# Designing a nanobody against an Enterobacterales alpha/beta hydrolase

The target is an alpha/beta hydrolase from Enterobacterales.

Target sequence: MTTTFIIVPGYTNSGPEHWQSFLERKYANVIRVIQDNWDSPNHHLWVKRLNETIENTIGDIILIGHSCGAVTVAQWAACSENRRVKAAILVAPADVDSELALDELHQQRPLSTEKLSIPSLLICSDNDEHLSYTRAHELASKWGSEIIVIEGGGHLHTAAGYGEWLEGENLIINFTGQQFIKDEM

Starting nanobody, numbered sequentially along the chain: QVQLVESGGGSVQAGGSLRLSCAASGSISSIRTVGWFRQAPGKEREGVAALTSFLGATYYANSVKGRFTVSLDNAKNTVYLQMNSLKPEDTALYYCAALTYIIIGGLNPNLYDYWGQGTQVTVSA

Predicted complex (target, then binder):
Amino acid sequence: MTTTFIIVPGYTNSGPEHWQSFLERKYANVIRVIQDNWDSPNHHLWVKRLNETIENTIGDIILIGHSCGAVTVAQWAACSENRRVKAAILVAPADVDSELALDELHQQRPLSTEKLSIPSLLICSDNDEHLSYTRAHELASKWGSEIIVIEGGGHLHTAAGYGEWLEGENLIINFTGQQFIKDEM
Amino acid sequence: QVQLVESGGGSVQAGGSLRLSCAASGSISSIRTVGWFRQAPGKEREGVAALTSFLGATYYANSVKGRFTVSLDNAKNTVYLQMNSLKPEDTALYYCAALTYIIIGGLNPNLYDYWGQGTQVTVSA
């Protein structure tokens, strides 16, 4: 029985050159949460769709969120229990509570600061415009997450150079002990 | 609390070699990343090399790649910086520094919490 990795994209979805999209294409055991409106990260609607995706997935689950998707994962974990979800990878969570956050992100407030009920890894950078270094450490502490800082990673998205992100695959494998299953091309 | 003590500095002619040591004590089990930094007179402190506990990954500044090697001796709780083919431009006060979390890269001195006192390296032409 294989573990399923569920990627959880952020605001505006993850385009075809995003590392999450590379994971989805490369690996048979990776699926994506599909939101009704990628331009409207509504707190309750996004958590609800994540929960539905989890309930419709068989076997053990690892969640991999990016930006506003990482916020959704943290919000889900704070108020839900599902024994099949074994860990969460939270990549560059967007600080939706920040005064600098885009107006569209305000509907995702408040950022959860509850300890997560599952093991978690926060991967961030030292120069993310959407998540300060200090705030990343604060969130990791409150969530009970391990933290890894990528020097110069920006927002860890396509424009920052994060397409096929082999180092990220290794970070996820090392933290979770779970393997991606190659999709033959 | 983590304490770091550098040793192994000294004077050497260009082309020579030195090995610096960074001995850690205190709460050493919490250390996840060790970096080597240097500061020449009138210059800002710059990253030289780093070693992190993620798969024993190492990182090097472009100016020292192929000449310097960072390594760990777990039995002695000591990180080494092997410096070969030394140049006068390598003359600086060398520091080791540590963190209790993993950094990918690890050459930005502003990210480090624990610092040694430094050891002088002087390379004559």
């Amino acid at each position: 029985m294989t573990t399923t990795f569920i990627i959880v994209p952020g605001y505006t979805n993850s385009g075809p050159e995003h590392w999450q999209s590379f994971l989805e294409r490369k690996y048979a055991n990776v699926i994506r949460v599909i939101q009704d409106n990628w331009d409207s990260p509504n707190h309750h609607l996004w958590v609800k769709r994540l929960n539905e995706t989890i309930e419709n997935t068989i076997g053990d689950i690892i969640l991999i969120g990016h930006s506003c998707g990482a916020v959704t994962v943290a919000q889900w974990a704070a108020c839900s229990e599902n024994r099949r979800v074994k860990a969460a990878i939270l990549v560059a969570p967007a600080d939706v509570d920040s005064e600098l956050a885009l107006d569209e992100l305000h509907q995702q407030r408040p950022l959860s600061t509850e300890k997560l009920s599952i093991p978690s890894l926060l991967i961030c950078s030292d120069n993310d415009e959407h998540l300060s270094y200090t705030r990343a450490h604060e969130l990791a502490s409150k969530w009970g997450s391990e933290i890894i800082v990528i020097e110069g990673g920006g927002h860890l998205h396509t424009a920052a150079g994060y397409g096929e992100w082999l180092e990220g695959e290794n970070l996820i494998i090392n933290f979770t002990g779970q393997q991606f299953i190659k999709d033959e091309m | 609390q983590v304490q770091l003590v550098e040793s192994g500095g000294g004077s050497v002619q260009a082309g020579g070699s030195l090995r610096l040591s960074c001995a850690a004590s205190g709460s050493i089990s919490s250390i996840r990343t060790v970096g080597w930094f240097r500061q020449a007179p009138g210059k800002e402190r710059e990253g030289v090399a780093a070693l992190t506990s993620f798969l024993g990954a190492t990182y090097y500044a472009n100016s020292v790649k192929g000449r310097f090697t960072v390594s760990l001796d777990n039995a002695k709780n000591t990180v080494y910086l092997q410096m070969n083919s030394l140049k006068p431009e390598d003359t600086a006060l060398y520091y080791c520094a540590a963190l209790t979390y993993i950094i990918i890269g690890g050459l930005n001195p502003n990210l480090y919490d624990y610092w040694g006192q430094g050891t002088q390296v002087t390379v004559s032409a």

All structures and binding effects described here are predicted by computation, and none has been measured.

## 1. F54Y+G106R

The candidate carrying F54Y in CDR2 and G106R in CDR3 is far less likely to bind than the starting design, by the model. In the starting design, the binder's F54 rests against L171 and N174 on a target helix, while its G106 only grazes E151 in a target loop. The candidate has no reliable pose, so its new contacts are unknown.

Tyrosine adds a hydroxyl to a ring that sits beside a leucine, and arginine puts a long, charged side chain where there was none. Either could be the problem, and any attraction between arginine and the target's E151 is evidently not enough to rescue the pair. Neither substitution is kept.

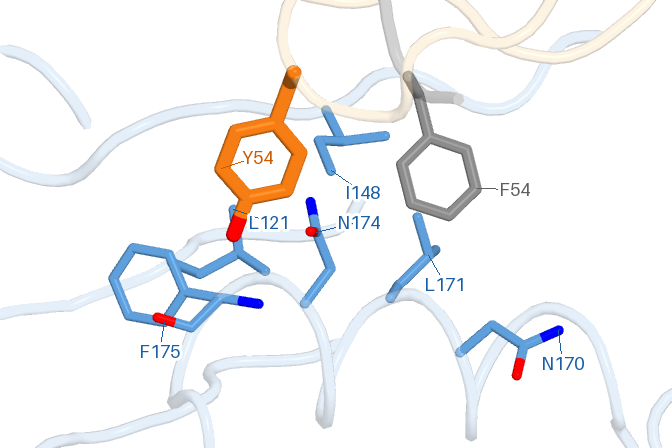
F54Y is shown with target residues L121, I148, N170, L171, N174 and F175, with the old side chain in gray, the new one in orange and the target's residues in blue. Throughout, dashed lines are the polar contacts of just the one model drawn; a bond that most other predictions lack is treated as absent in the text.

## 2. G105D

G105D, in CDR3, is expected to reduce affinity relative to the starting design. The binder's G105 makes only marginal contact with the target's E151, and with aspartate in its place the complex cannot be modelled with confidence. A plausible cause is repulsion between the new carboxylate and that glutamate. The starting design remains the best design so far.

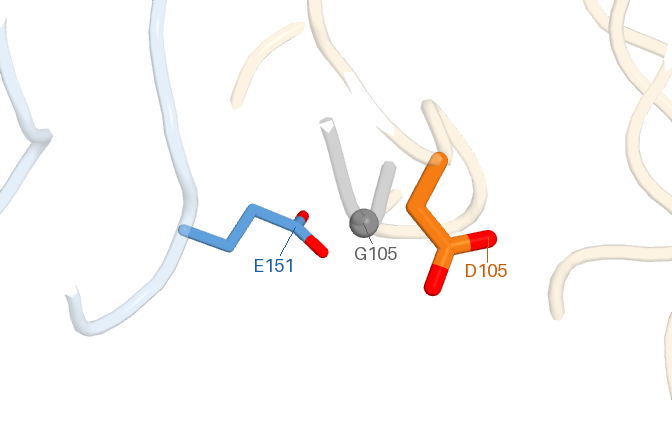
G105D is shown beside the target's E151.

## 3. G105P

With G105P, predicted affinity rises above that of the starting design. Proline packs against the target's E151, which glycine hardly reached. Other contacts change too: the binder's I103 gains contact with the target's V149, I104 reaches the target's L171, and Y59 in CDR2 forms a hydrogen bond to the target's E167. The binder's L111 loses its contact with the target's D126.

Unlike aspartate, proline offers an uncharged surface to the aliphatic part of the glutamate side chain. Its ring also restricts the backbone, which may hold this stretch of CDR3 in a shape that suits the target. G105P is carried forward.

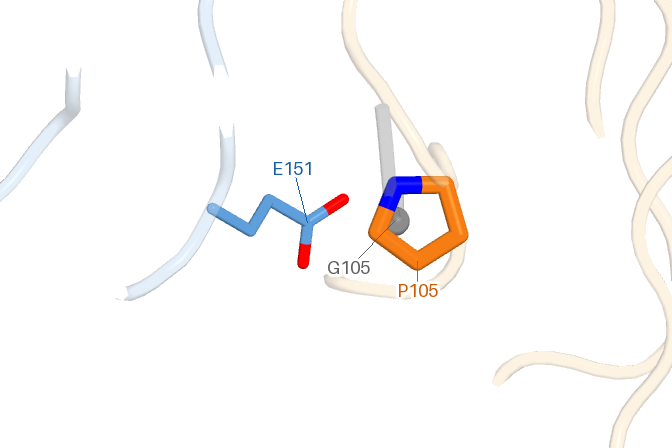
G105P is shown next to the target's E151.

## 4. L55F+Y101V

Combining L55F in CDR2 with Y101V in CDR3 gives a better predicted binder than the G105P design. The binder's L55 touched only N174 on the target helix, whereas the larger phenylalanine also reaches the target's F175, adding contact between aromatic residues. At position 101, tyrosine donated or accepted a hydrogen bond with the target's Y133 and packed against Y133, H137 and V149. Valine retains only the H137 contact.

The candidate therefore improves despite giving up a hydrogen bond and some packing. Better coverage of the helix by CDR2, an easier fit for CDR3, or both could be responsible, and this comparison cannot separate them. Both substitutions join G105P in the best design so far.

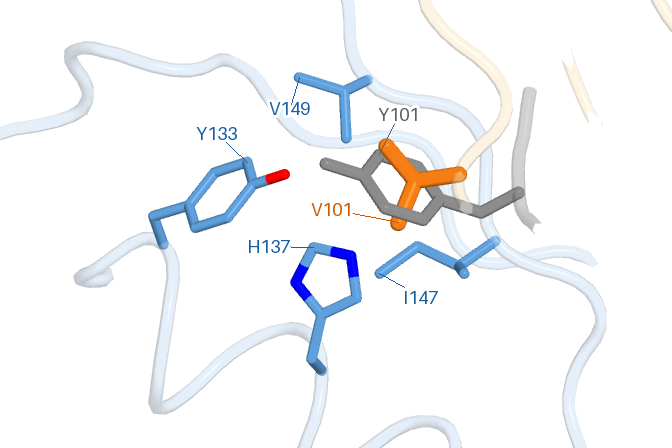
Y101V is shown among target residues Y133, H137, I147 and V149.

## 5. F55L+Y59W

F55L+Y59W, both in CDR2, underperforms the best design so far by a wide margin in silico. Returning the binder's position 55 to leucine preserves contact with the target's N174 but gives up F175. Tryptophan at 59 lacks the hydroxyl through which tyrosine could hydrogen bond to the target's E167, and it scarcely meets that residue.

Each substitution removes an interaction, so the loss cannot be assigned to one of them. The design keeps F55 and Y59.

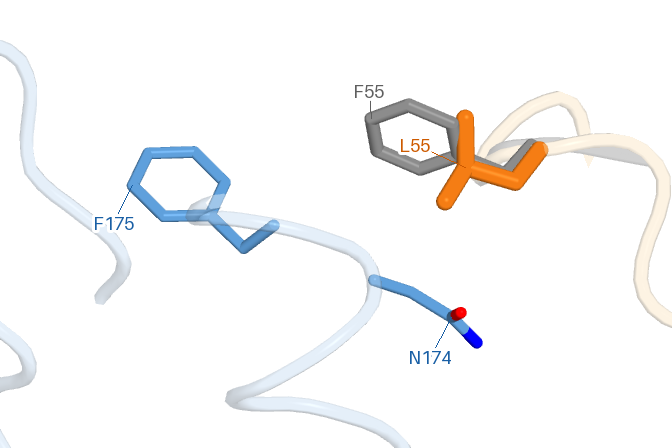
F55L is shown with the target's N174 and F175.

## 6. L99T

The candidate with L99T, near the beginning of CDR3, is more likely to bind than the best design so far, by the model. Neither leucine nor threonine makes a lasting contact with the target here. The gains appear further along the loop: the binder's V101 now packs against the target's V149, I102 against the target's E146, and N108 makes a backbone hydrogen bond to the target's E151.

The effect thus seems indirect. Threonine is smaller and beta-branched, and residues of that shape favor an extended backbone, so it may help present CDR3 to the target strand. L99T is carried forward with L55F, Y101V and G105P.

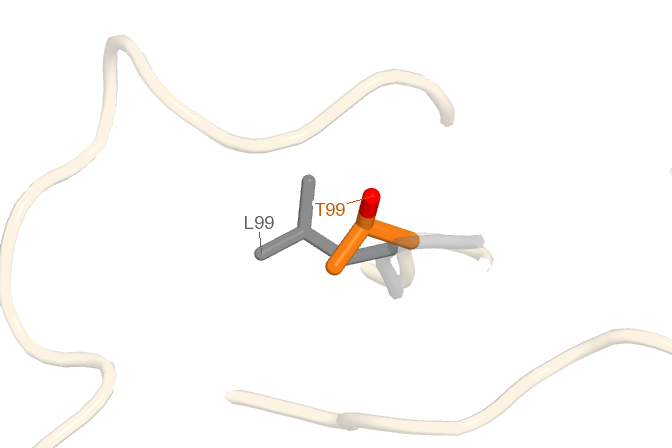
L99T is shown with no target residue close enough to be drawn.

## 7. G106E

G106E, in CDR3, is expected to reduce affinity sharply compared with the best design so far. In that design, the binder's G106 makes a backbone hydrogen bond to the target's E151. The glutamate variant yields no trustworthy pose.

Placing one acid beside another is probably unfavorable, but charge may not be the whole explanation, since arginine at this position also belonged to a much poorer predicted binder in candidate 1. A reading that fits both is that the loop needs glycine's small size or backbone freedom to approach E151. G106 stays.

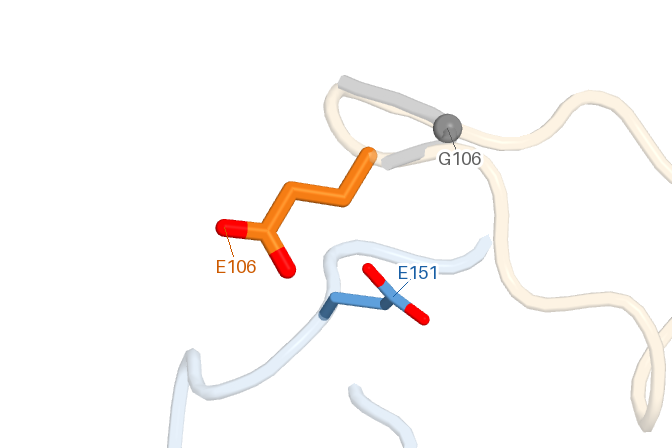
G106E is shown alongside the target's E151.

## 8. F55N+I104S

Predicted affinity falls steeply from the best design so far when F55N in CDR2 is combined with I104S in CDR3. Before the change, the binder's F55 lies against the target's N174. Its I104 packs against the target's I148, I150 and L171, while its backbone hydrogen bonds to the backbone of V149 and E151. Afterwards, the model finds no convincing pose.

Both substitutions replace a large nonpolar side chain with a smaller polar one. Serine could in principle make the same backbone bonds, but it cannot cover the hydrophobic patch as isoleucine does. That makes I104S a reasonable suspect, although it is not tested alone. Both substitutions are dropped.

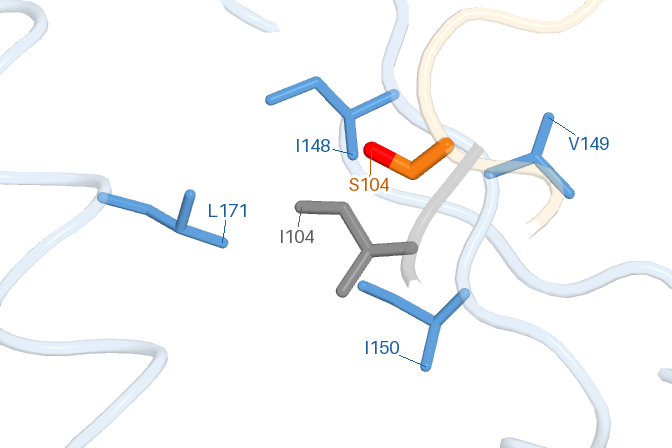
I104S, laid onto the earlier design's pose, is shown with target residues I148, V149, I150 and L171.

## 9. I102Y+N108Y

The CDR3 pair I102Y+N108Y makes a poorer predicted binder than the best design so far. Tyrosine at 102 keeps the backbone hydrogen bond to the target's V149 and the packing on I148, but loses isoleucine's contact with E146. Tyrosine at 108 packs and makes a backbone hydrogen bond with the target's E151, just as asparagine did.

Elsewhere, the binder's F55 gains contact with the target's L171, but V101 leaves the target's H137, and a salt bridge between R32 in CDR1 and the target's E146 disappears. The added rings find no new partners and may nudge the neighboring residues out of position. I102 and N108 are retained.

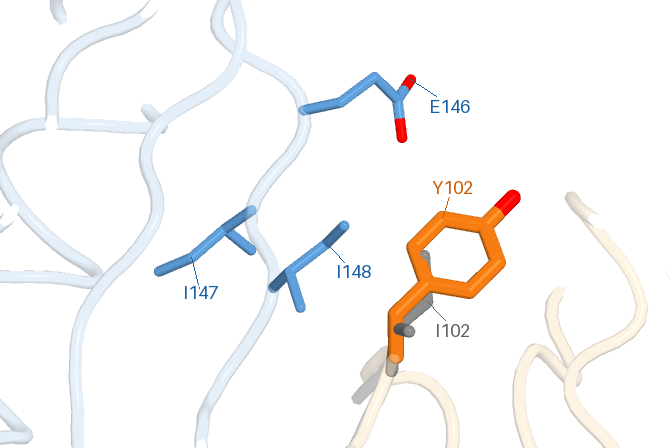
I102Y is shown with target residues E146, I147 and I148.

## 10. V101S

V101S, in CDR3, leaves the nanobody much less likely to bind than the best design so far, by the model. The binder's V101 packs between H137 on a target helix and V149 on the target strand, and the serine variant cannot be placed with confidence. Serine is smaller and polar, so it probably leaves this junction poorly filled. Valine stays.

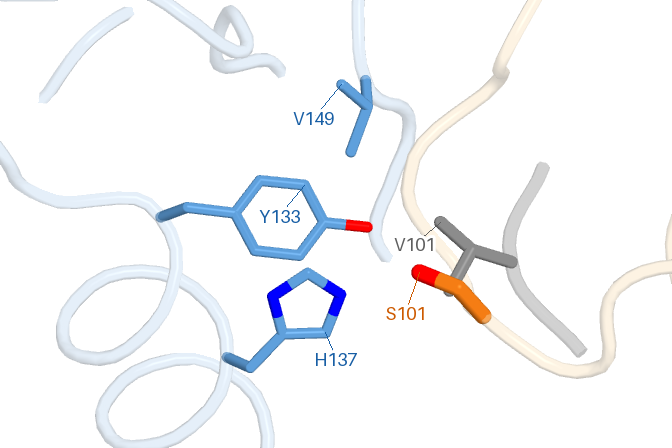
V101S, laid onto the earlier design's pose, is shown with the target's Y133, H137 and V149.

## 11. V101Y

Restoring the original residue with V101Y is expected to reduce affinity relative to the best design so far. Tyrosine keeps valine's contacts with the target's H137 and V149, and adds both packing and a hydrogen bond with the target's Y133. The binder's N108 also gains a hydrogen bond to the target's D126.

These richer contacts do not explain the decline. The ring may carry a cost in strain or in burying its hydroxyl. Because this substitution is made alone, it suggests that Y101V contributed to the gain in candidate 4, although position 99 has changed since then. The design keeps V101.

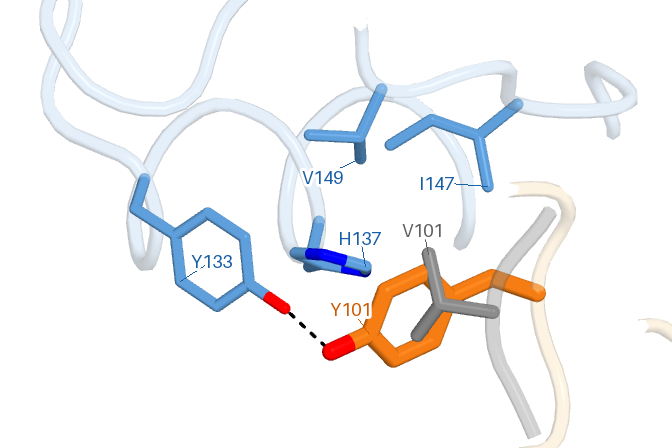
V101Y is shown among the target's Y133, H137, I147 and V149.

## 12. V101L

The V101L candidate underperforms the best design so far in silico, and by a large margin. Valine's packing against the target's H137 and V149 gives way to a complex with no dependable pose.

Leucine is nonpolar too, so hydrophobicity alone is not sufficient. It branches one carbon further from the backbone, and its shape may fit this junction badly. Size alone is no explanation either, because the larger tyrosine costs less. V101L is discarded.

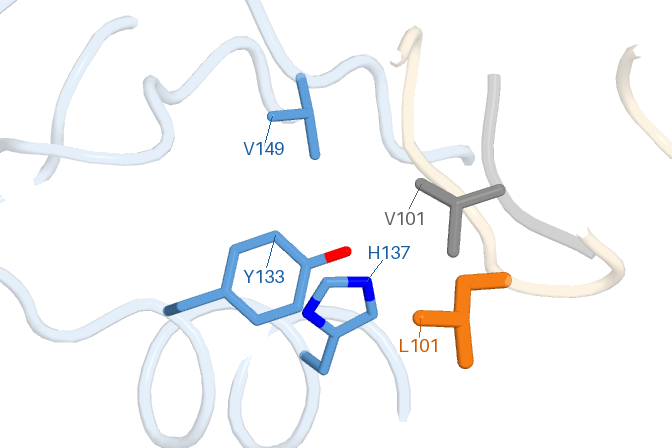
V101L, laid onto the earlier design's pose, is shown with target residues Y133, H137 and V149.

## 13. F55Y+V101F

With F55Y in CDR2 and V101F in CDR3, predicted affinity is about level with the best design so far. Tyrosine at 55 lies against the target's N174 as phenylalanine did. Phenylalanine at 101 keeps contact with the target's H137 and V149 and extends to Y133.

A flat ring at 101 therefore appears easier to accommodate than leucine, perhaps because it can lie against the target's aromatic side chains. The substitutions could each be neutral or could offset one another. With no clear gain, F55 and V101 remain.

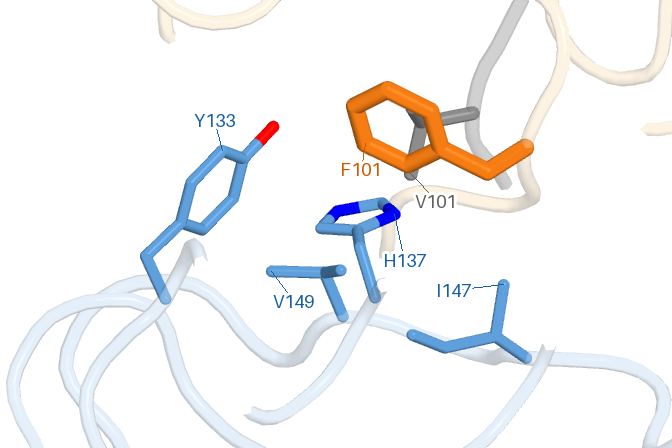
V101F is shown with the target's Y133, H137, I147 and V149.

## 14. R32Y

R32Y, in CDR1, produces a far poorer predicted binder than the best design so far. The binder's R32 forms a salt bridge with E146 on the target strand, whereas the uncharged tyrosine holds no stable contact with the target. The nanobody shifts to a different pose, and its V101 loses contact with the target's H137.

The salt bridge probably helps set the orientation of the whole nanobody, in addition to its direct attraction. R32 is kept.

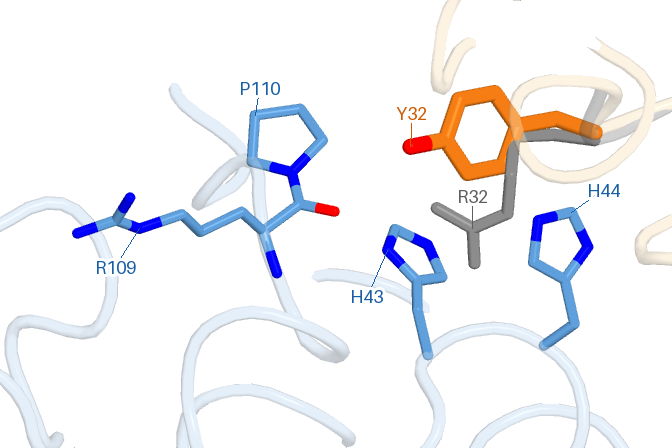
R32Y is shown with the old binder laid onto the new pose, along with target residues H43, H44, R109 and P110.

## 15. V101M+I102F

Making V101M and I102F together in CDR3 is expected to reduce affinity greatly compared with the best design so far. Methionine keeps contact with the target's H137 and reaches Y133, but loses V149. Phenylalanine at 102 retains the packing on the target's I148 and the backbone hydrogen bond to V149 but, like tyrosine in candidate 9, loses E146. The binder's F55 gains contact with the target's L171 and I104 with E167, while L111 loses the target's D126.

Two adjacent beta-branched residues are removed at once, which may make the loop less suited to lying along the target strand. Their separate effects are unresolved, and neither substitution is kept.

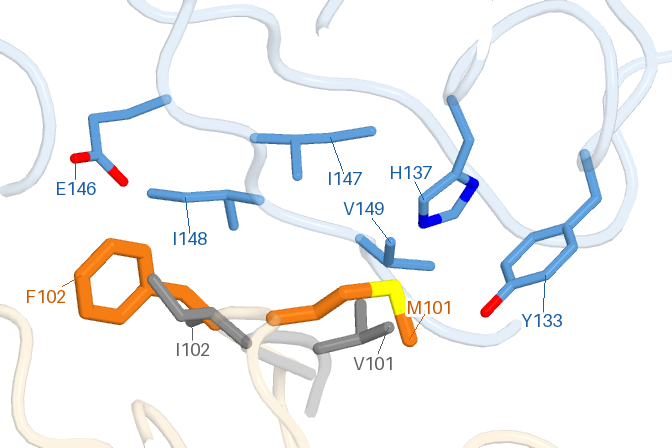
V101M and I102F are shown with target residues Y133, H137, E146, I147, I148 and V149.

## The final design

The best design overall is candidate 6, which carries L55F+L99T+Y101V+G105P. It is a far better predicted binder than the starting nanobody, and its interface is modelled with confidence.

Final sequence: QVQLVESGGGSVQAGGSLRLSCAASGSISSIRTVGWFRQAPGKEREGVAALTSFFGATYYANSVKGRFTVSLDNAKNTVYLQMNSLKPEDTALYYCAATTVIIIPGLNPNLYDYWGQGTQVTVSA

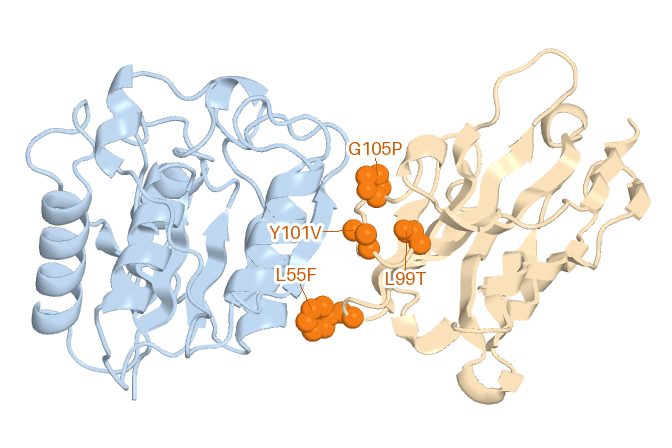
The whole final complex is shown with the target in pale blue, the binder in pale orange and the side chains that differ from the start as orange spheres.

## What this target wants from a binder

The predictions favor a CDR3 that pairs with the target strand. The binder's I102 and I104 make backbone hydrogen bonds to the target's V149, and I104 also to E151, while their side chains together cover the target's E146, I148, I150 and L171. Nonpolar, beta-branched residues appear to suit both positions. Aromatics at 102 and serine at 104 occur only in poorer predicted binders, though always with a second substitution.

At the binder's position 101, the model prefers valine against the target's H137 and V149. Phenylalanine may be tolerated, tyrosine is less favorable, and serine and leucine are best avoided. Methionine also fares badly in the one pair tested. Just upstream, threonine is favored over leucine at 99, apparently through its effect on the loop.

Around the target's E151, the predictions favor proline at the binder's position 105 and glycine at 106, with no acidic side chain at either. The binder's G106, L107 and N108 make backbone hydrogen bonds to this glutamate, while I103, P105, N108 and L111 pack against it. L111 also reaches the target's D126 and Y133.

Beyond CDR3, the model favors keeping the binder's R32 for its salt bridge to the target's E146. It also favors aromatic residues in CDR2, where F54 covers the target's I148, L171, N174 and F175, and F55 rests on N174, although neither position is tested alone. Extra contacts are not a reliable guide here, since the predictions can prefer a compact side chain to a larger one that touches more of the target.